Mutating an antibody Fv against ribosomal protein bS6

The starting design is an antibody Fv modelled against small ribosomal subunit protein bS6 from Chloroflexota, where it sits across a helix and nearby loops. All the effects described here are computed from predicted structures and judged at the interface, not measured.

Target: MREYELTYIVRPDIDDEAVATVASRVEQTITANGGRVLKSTSWGKRRLAYPIRRYNEGTYILLRAEMADRAIREVERQLKLSEDVIRHLLVRVEEPEAAEAAVPPEPPAQPEAPAE

Starting design: VH: EVKLHQSGAELVNPGASVKISCKAPGYLATYPKVEWVKQRPGHGLEWIGEIDEKRGITNYNEKFKDKATFTADTSSNTAYMQLSSLTSDDSAVYYCAKGKYIYWGQGTTVTVSS VL: DIELTQSPSSMYASLGERVTITCKASQDIGGDLNWFQQKPGKSPKTLIYHADFLNDGVPSRFSGSGSGQDYSLIISSLEFEDMGIYYCLQFHGLVDTFGGGTKLELK

Predicted starting complex, target first:
Amino acid sequence: MREYELTYIVRPDIDDEAVATVASRVEQTITANGGRVLKSTSWGKRRLAYPIRRYNEGTYILLRAEMADRAIREVERQLKLSEDVIRHLLVRVEEPEAAEAAVPPEPPAQPEAPAE
Amino acid sequence: EVKLHQSGAELVNPGASVKISCKAPGYLATYPKVEWVKQRPGHGLEWIGEIDEKRGITNYNEKFKDKATFTADTSSNTAYMQLSSLTSDDSAVYYCAKGKYIYWGQGTTVTVSS
Amino acid sequence: DIELTQSPSSMYASLGERVTITCKASQDIGGDLNWFQQKPGKSPKTLIYHADFLNDGVPSRFSGSGSGQDYSLIISSLEFEDMGIYYCLQFHGLVDTFGGGTKLELK
């Protein structure tokens, strides 16, 4: 069981209740697979460096959790299959002193599609 | 293990319409988007479009926007695709898919008589 | 629309052989690519999603790799039940598109 920082970006065109539902499901997946949520924080709606599909912005959620391999796989599966999460990044925490520090994720770099 | 259930095969006359259903088990409600795909021998697989069953939002491939119409009944977890003004080019197997193509229907064969 | 070019269009391979099928996108698709297997008269079966994530119930001899425009499906040791047609699909753009398929036959 190790500590992870998960950042995911929720599409901007759903209401706050739907965003809360997405966040609750992520936390439920973690706990159902033996993990423990340490902190979950919304960084709010932010502009993306590049569009992802048709979106120019998204709601950033930063989550810290303790997870083993089963929880990691199930969270990755959930986020990859989610229709409301447009991008995510899961990073293992190597430095314990940074447990409170939220590092805003950079969105995945858009492929060169916008340059065409 | 999990299957989307599509309506049965259709044999129809040119110019007619057909409506194909795609029923999902209730636990797939977390994936409200339904993708529709056409497969003809020798023509591969073509995306027709998608519907978000929860929000009613549709996106159509421009090639099919005058051919296909998507609807859904969320109380029964069933999506529908209506194909109109059928021609021989519409003879194909039509699939529905959910969960970003993780779950597929068994296919519905539509045959437009000549 | 984003084009996917699969290679080869067909191939023969022996049991136990390592098989690689490629899919090249006309632009960077950021790993937004799935691999499917289809047997005659059956619906597609998803093997790999998001380039390299193995779908539940799919044997571990299947794997996916790649990034940007270049993606591969790998069967580490071919088995008899692996014969069929393999497709890639991208969902990066506004229009989802499929590769032309690769027919895999036993030598």

Numbering is sequential along each chain. Binder residues are marked VH or VL, and unmarked residues belong to the target. VL Tyr49 and VL Phe53 lie against the helix around Lys80, VH Lys33 holds loop residue Glu83, and VL CDR3 meets Arg53 and Arg54. Each round is compared with the reference, the best design so far, which changes only when a variant beats it.

Round 1. VH Tyr31 rests on Leu81, VH Asp52 grazes Arg11, and the backbone of VL Gly93 hydrogen-bonds to Arg53. What do VH Tyr31→Asn, VH Asp52→Ser and VL Gly93→Asp do together?

Result: Predicted affinity falls sharply, and the variant has no reliable pose. Losing a ring and an acid near an arginine could both cost, but their effects cannot be separated.

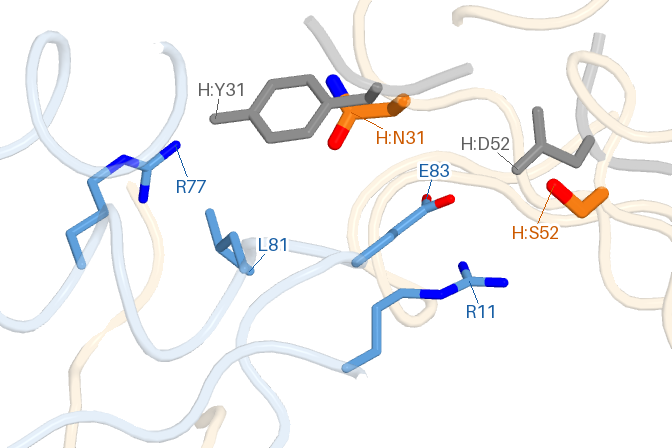
VH Tyr31→Asn and VH Asp52→Ser with Arg11, Leu81 and Glu83; close-ups show old side chains in gray, new ones in orange and target residues in blue. The close-ups each come from a single predicted structure, whose polar contacts are dashed; only those that persist from model to model count as bonds in the text.

Round 2. VH Thr30 has no steady contact, while VH Tyr103 hydrogen-bonds to Arg77. How does VH Thr30→Val with VH Tyr103→Leu fare?

Result: It ranks far worse, with an uncertain pose. Leucine's side chain cannot hydrogen-bond, which may contribute.

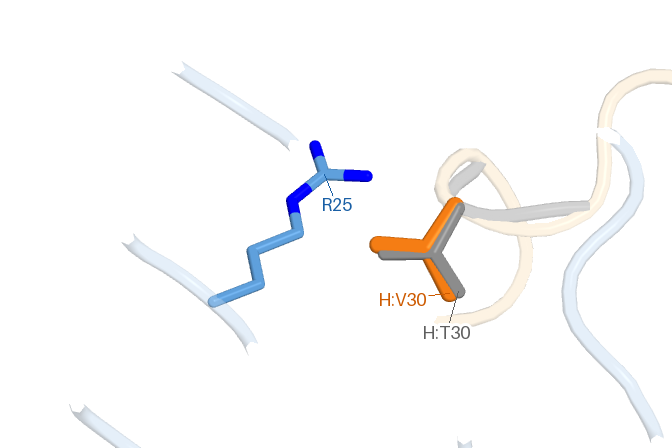
VH Thr30→Val with Arg25, overlaid on the reference pose.

Round 3. VL Ile29, in CDR1, makes no lasting target contact. What follows from VL Ile29→Trp?

Result: The mutation is predicted to weaken binding, and docking becomes uncertain. Contacts do not explain this, though the bulky ring might distort its own loop.

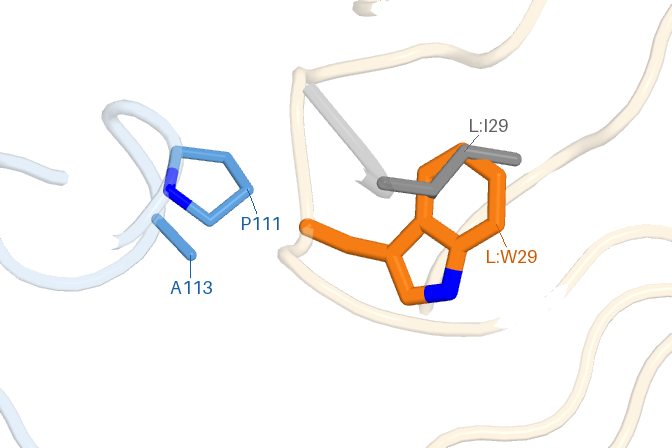
VL Ile29→Trp with Pro111 and Ala113, overlaid on the reference pose.

Round 4. VH Arg55 forms a salt bridge with Asp84 but lies near the like-charged Arg11, and VL Asp28 has no steady partner. What about VH Arg55→Lys with VL Asp28→His?

Result: The pair ranks about the same. The lysine loses the bridge and stays near Arg11, while the histidine finds no partner. The bridge appears dispensable.

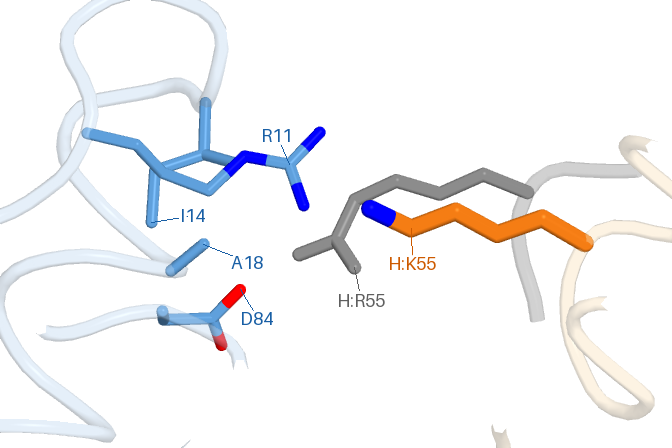
VH Arg55→Lys with Arg11 and Asp84.

Round 5. VL Gly30 has no regular contact, VL Asp56 pairs with Arg77, and VL Asp96 pairs with Arg53. What comes of VL Gly30→Arg, VL Asp56→Ser and VL Asp96→Glu?

Result: The variant comes out far behind in the prediction, without a dependable pose. Adding a positive charge and removing an acid plausibly suits this arginine-rich site poorly.

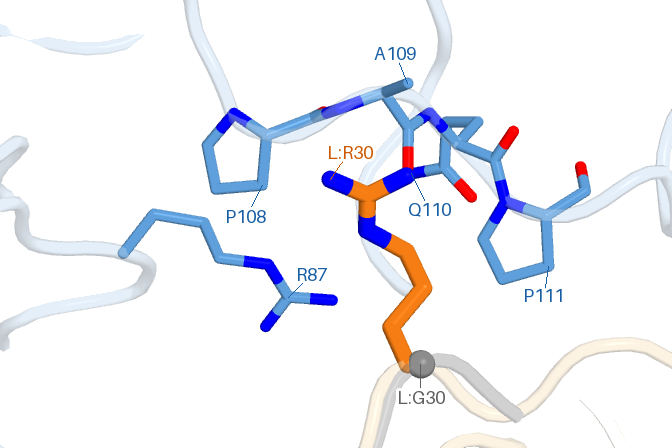
VL Gly30→Arg with Arg87 and Pro108 to Pro111, overlaid on the reference pose.

Round 6. VH Thr30 makes no stable contact, and VH Asn59 only brushes Arg54. How do VH Thr30→Trp and VH Asn59→Ala compare?

Result: They rank worse and leave the pose unresolved. Such sparse original contacts offer no explanation.

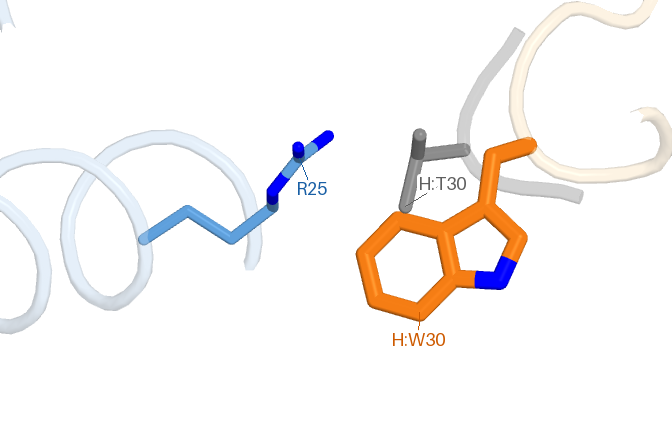
VH Thr30→Trp with Arg25.

Round 7. VH Lys100 hydrogen-bonds to the backbones of Lys80 and Ser82 and leans on Leu81. The backbone of VL Phe91 hydrogen-bonds to Arg53. What happens with VH Lys100→Phe and VL Phe91→Glu?

Result: Predicted affinity falls steeply, and no pose is trustworthy. Adding a ring to one CDR3 and removing one from the other may disturb how the loops fit together.

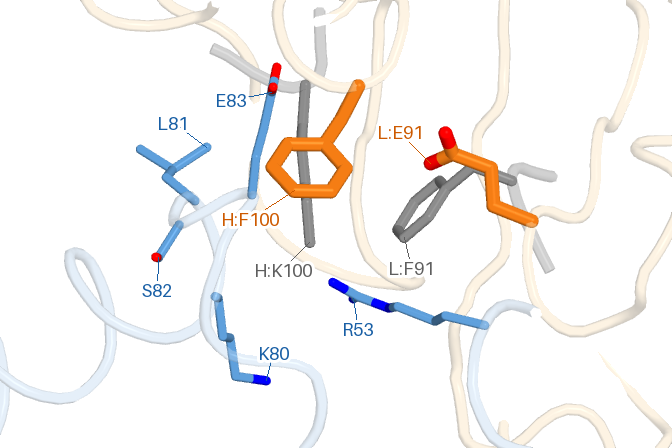
VH Lys100→Phe and VL Phe91→Glu with Arg53 and Lys80 to Glu83.

Round 8. VH Tyr31 touches Leu81, VH Arg55 pairs with Asp84, and VH Lys100 bonds to the target backbone. Where do VH Tyr31→Phe, VH Arg55→Gln and VH Lys100→Asn leave the design?

Result: It comes out behind in the prediction. With its placement in doubt, no single mutation can be blamed.

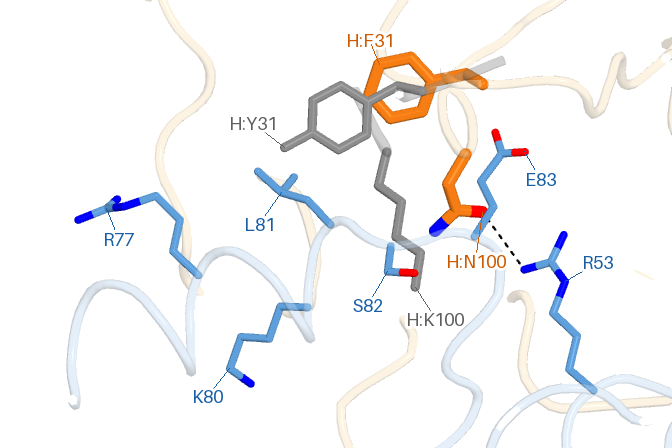
VH Lys100→Asn and VH Tyr31→Phe with Arg77 and Lys80 to Glu83.

Round 9. Framework residue VL Tyr49 lies against Lys80 and Leu81, and VL Gly93 bonds to Arg53 through its backbone. What do VL Tyr49→Asp and VL Gly93→Ile do?

Result: They are predicted to weaken binding greatly, and the pose is unreliable. Aspartate probably cannot replace the ring's broad surface, and isoleucine may strain the loop.

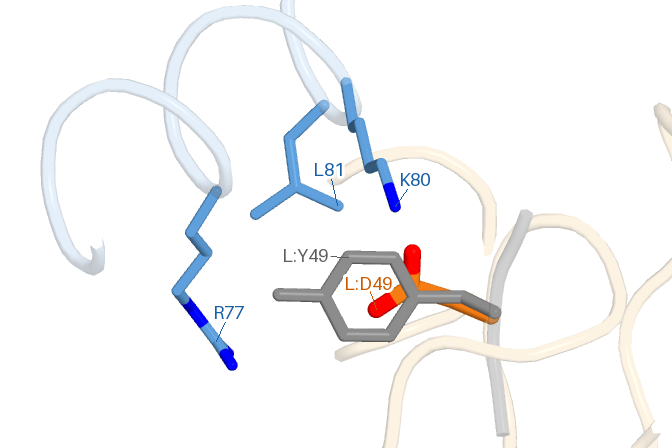
VL Tyr49→Asp with Arg77, Lys80 and Leu81.

Round 10. VH Tyr31 and VL Tyr49 both touch Leu81, while VL Asp28 has no firm contact. How do VH Tyr31→Leu, VL Asp28→Ser and VL Tyr49→Arg fare?

Result: The variant ranks far worse, with no convincing pose. Both charged replacements for VL Tyr49 accompany large losses, suggesting that its ring matters, though neither is tested alone.

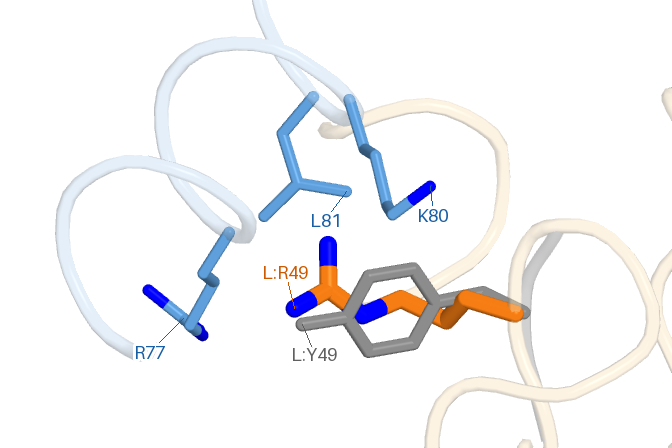
VL Tyr49→Arg with Arg77, Lys80 and Leu81, overlaid on the reference pose.

Round 11. VH Pro32, in CDR1, just reaches Glu83. What does VH Pro32→Ser do?

Result: Predicted affinity rises, and this variant becomes the reference. Serine hydrogen-bonds to Glu83 through both backbone and side chain. Proline lacks an amide hydrogen and a hydroxyl, which likely explains the gain. Elsewhere, VL Phe91 settles against Arg53 and VH Tyr31 leaves Leu81.

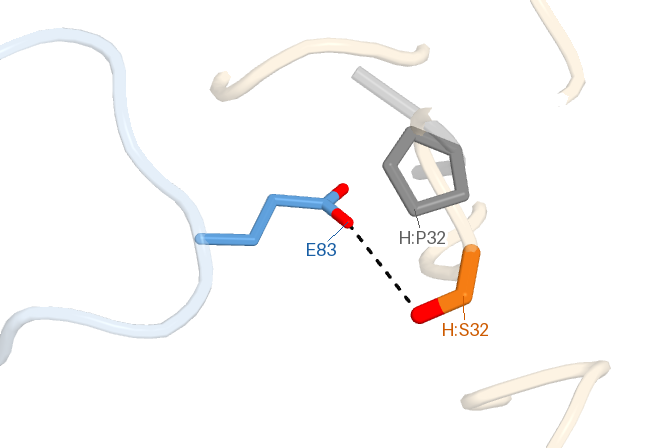
VH Pro32→Ser with Glu83.

Round 12. VH Asp52 now forms a salt bridge with Arg11, and VL Gly93 skims Arg53 and Arg54. What follows from VH Asp52→Ala with VL Gly93→Tyr?

Result: The pair ranks worse. Alanine loses the bridge, and tyrosine hardly reaches Arg53. The pose shifts, gaining hydrogen bonds to Arg77 but losing the VH Ser32 side-chain bond to Glu83. The missing bridge is a plausible cause.

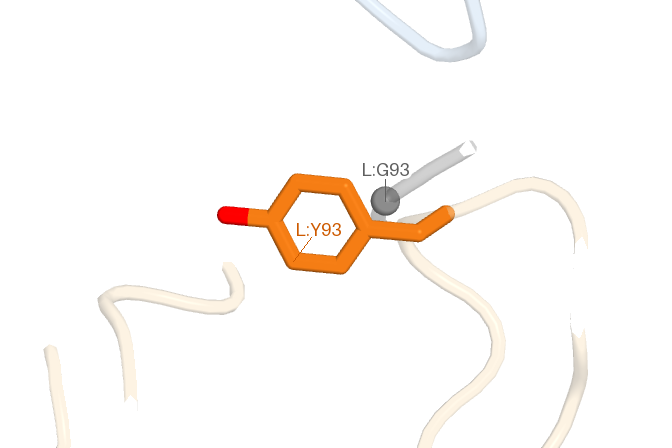
VL Gly93→Tyr, with no target residue near enough to draw.

Round 13. VH Lys33 holds Glu83 by packing and a backbone hydrogen bond, but lies near Arg11. VL His92 bonds to Arg53, backbone to backbone. How do VH Lys33→Leu and VL His92→Glu compare?

Result: They are predicted to strengthen binding, and both enter the reference. Leucine keeps the Glu83 contacts without a positive charge beside Arg11. Glutamate keeps the backbone bond and adds a salt bridge to Arg87. Either charge change could outweigh the contacts lost between VL Phe91 and Arg53 and between VH Lys100 and Leu81.

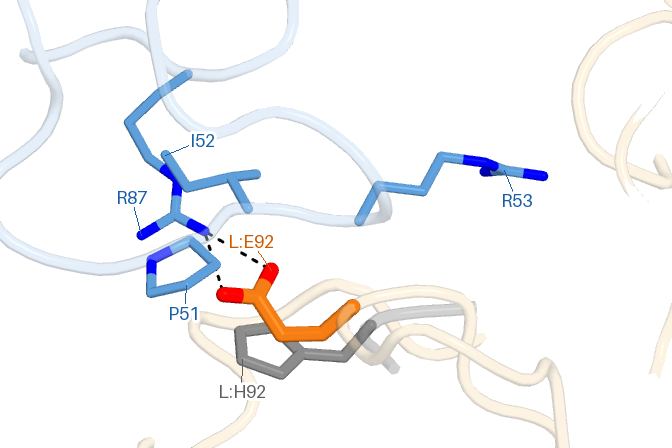
VL His92→Glu with Ile52, Arg53 and Arg87.

Round 14. VH Glu50 pairs with Arg54 and VL Asp52 with Lys80, while VL Leu94 rests on Arg54 and bonds to it through its backbone. What comes of VH Glu50→Asp, VL Asp52→Lys and VL Leu94→Asp?

Result: Predicted affinity falls. Both new aspartates engage Arg54, but the lysine loses Lys80, VL Phe53 slips off Glu76 and Arg77, and VH Ser32 loses its side-chain bond. The charge reversal is the likeliest cause.

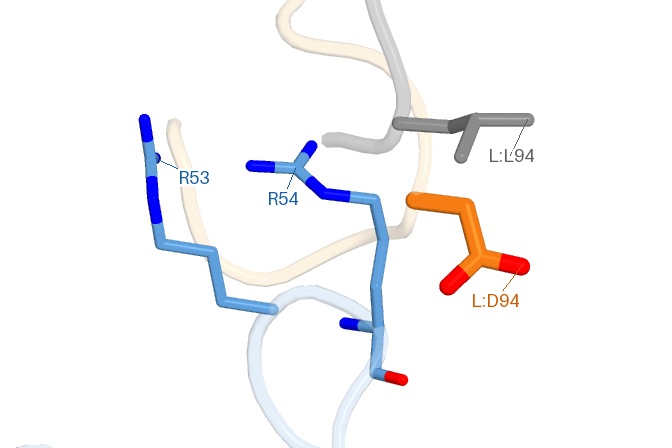
VL Leu94→Asp with Arg53 and Arg54.

Round 15. VL Leu94 meets Arg54 with both side chain and backbone. What does VL Leu94→Ala do alone?

Result: Predicted affinity is essentially unchanged, so the reference keeps leucine. The packing goes while the backbone bond stays, suggesting that this side chain adds little.

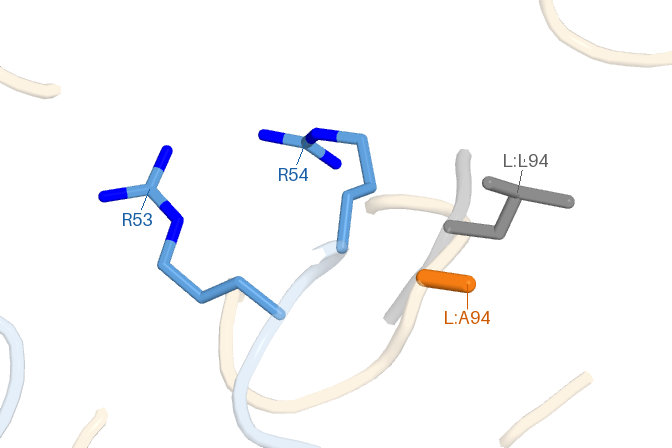
VL Leu94→Ala with Arg53 and Arg54.

Round 16. VH Arg55 touches Ile14 near Arg11, and VH Ile57 rests on Asp13. VH Lys100 lies against Glu83 and bonds to the backbones of Lys80 and Ser82. What about VH Arg55→Gly, VH Ile57→Thr and VH Lys100→Ile?

Result: The trio comes out ahead in the prediction and becomes the reference. Glycine and threonine make no steady contact, and isoleucine keeps only the Glu83 packing. VL Asp32 gains a salt bridge to Arg53 and VL Phe91 returns to that arginine, while VH Ser32 loses its side-chain bond. Shedding positive charge may help, although the unfavorable round 8 also removed these charges, so the replacements or their context must matter too.

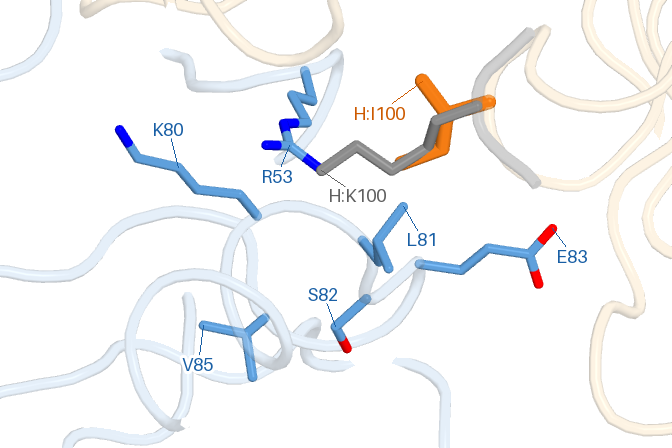
VH Lys100→Ile with Lys80 to Glu83 and Val85.

Round 17. VH Thr57 has no steady target contact. What does restoring the original residue, VH Thr57→Ile, do?

Result: It ranks worse, so threonine stays. Isoleucine only grazes Asp13, and a greasy group beside that acid may be unfavorable. This isolated reversal suggests that threonine contributes to the round 16 gain.

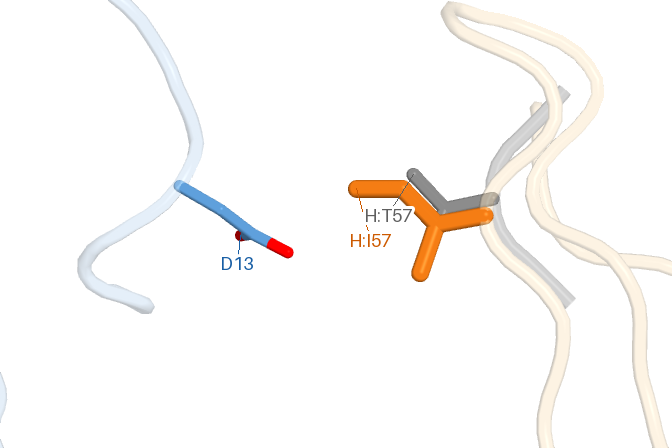
VH Thr57→Ile with Asp13.

The best design is the round 16 variant, which ranks far better than the start and has a confidently predicted interface. It carries VH Pro32→Ser, VH Lys33→Leu, VH Arg55→Gly, VH Ile57→Thr, VH Lys100→Ile and VL His92→Glu.

Final design: VH: EVKLHQSGAELVNPGASVKISCKAPGYLATYSLVEWVKQRPGHGLEWIGEIDEKGGTTNYNEKFKDKATFTADTSSNTAYMQLSSLTSDDSAVYYCAKGIYIYWGQGTTVTVSS VL: DIELTQSPSSMYASLGERVTITCKASQDIGGDLNWFQQKPGKSPKTLIYHADFLNDGVPSRFSGSGSGQDYSLIISSLEFEDMGIYYCLQFEGLVDTFGGGTKLELK

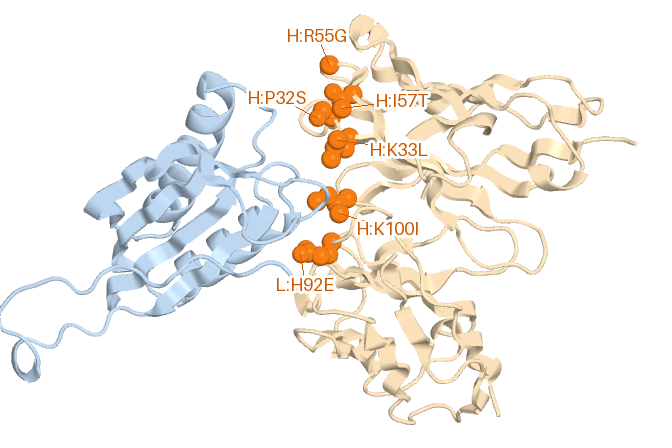
The whole final complex, with the target pale blue, the binder pale orange and side chains that differ from the start as orange spheres.

The predictions favor a binder that meets this basic site with acids: VH Asp52 for Arg11, VL Asp32 for Arg53, VH Glu50 and VL Asp96 for Arg54, VL Asp56 for Arg77, VL Asp52 for Lys80 and VL Glu92 for Arg87. Along the helix they favor the rings of VL Tyr49 and VL Phe53, with VH Ile102 against Leu81. Glu83 is best served by backbone hydrogen bonds from VH Ser32 and VH Leu33, with packing from that leucine, VH Tyr31 and VH Ile100. Threonine is preferred to isoleucine at VH 57, while VL 94 tolerates alanine.

The predictions argue against proline at VH 32 and tryptophan at VL 29. Less firmly, since those mutations come in groups, they discourage positive charge facing Arg11 or Lys80, charged replacements for VL Tyr49, and giving up the glycine at VL 93.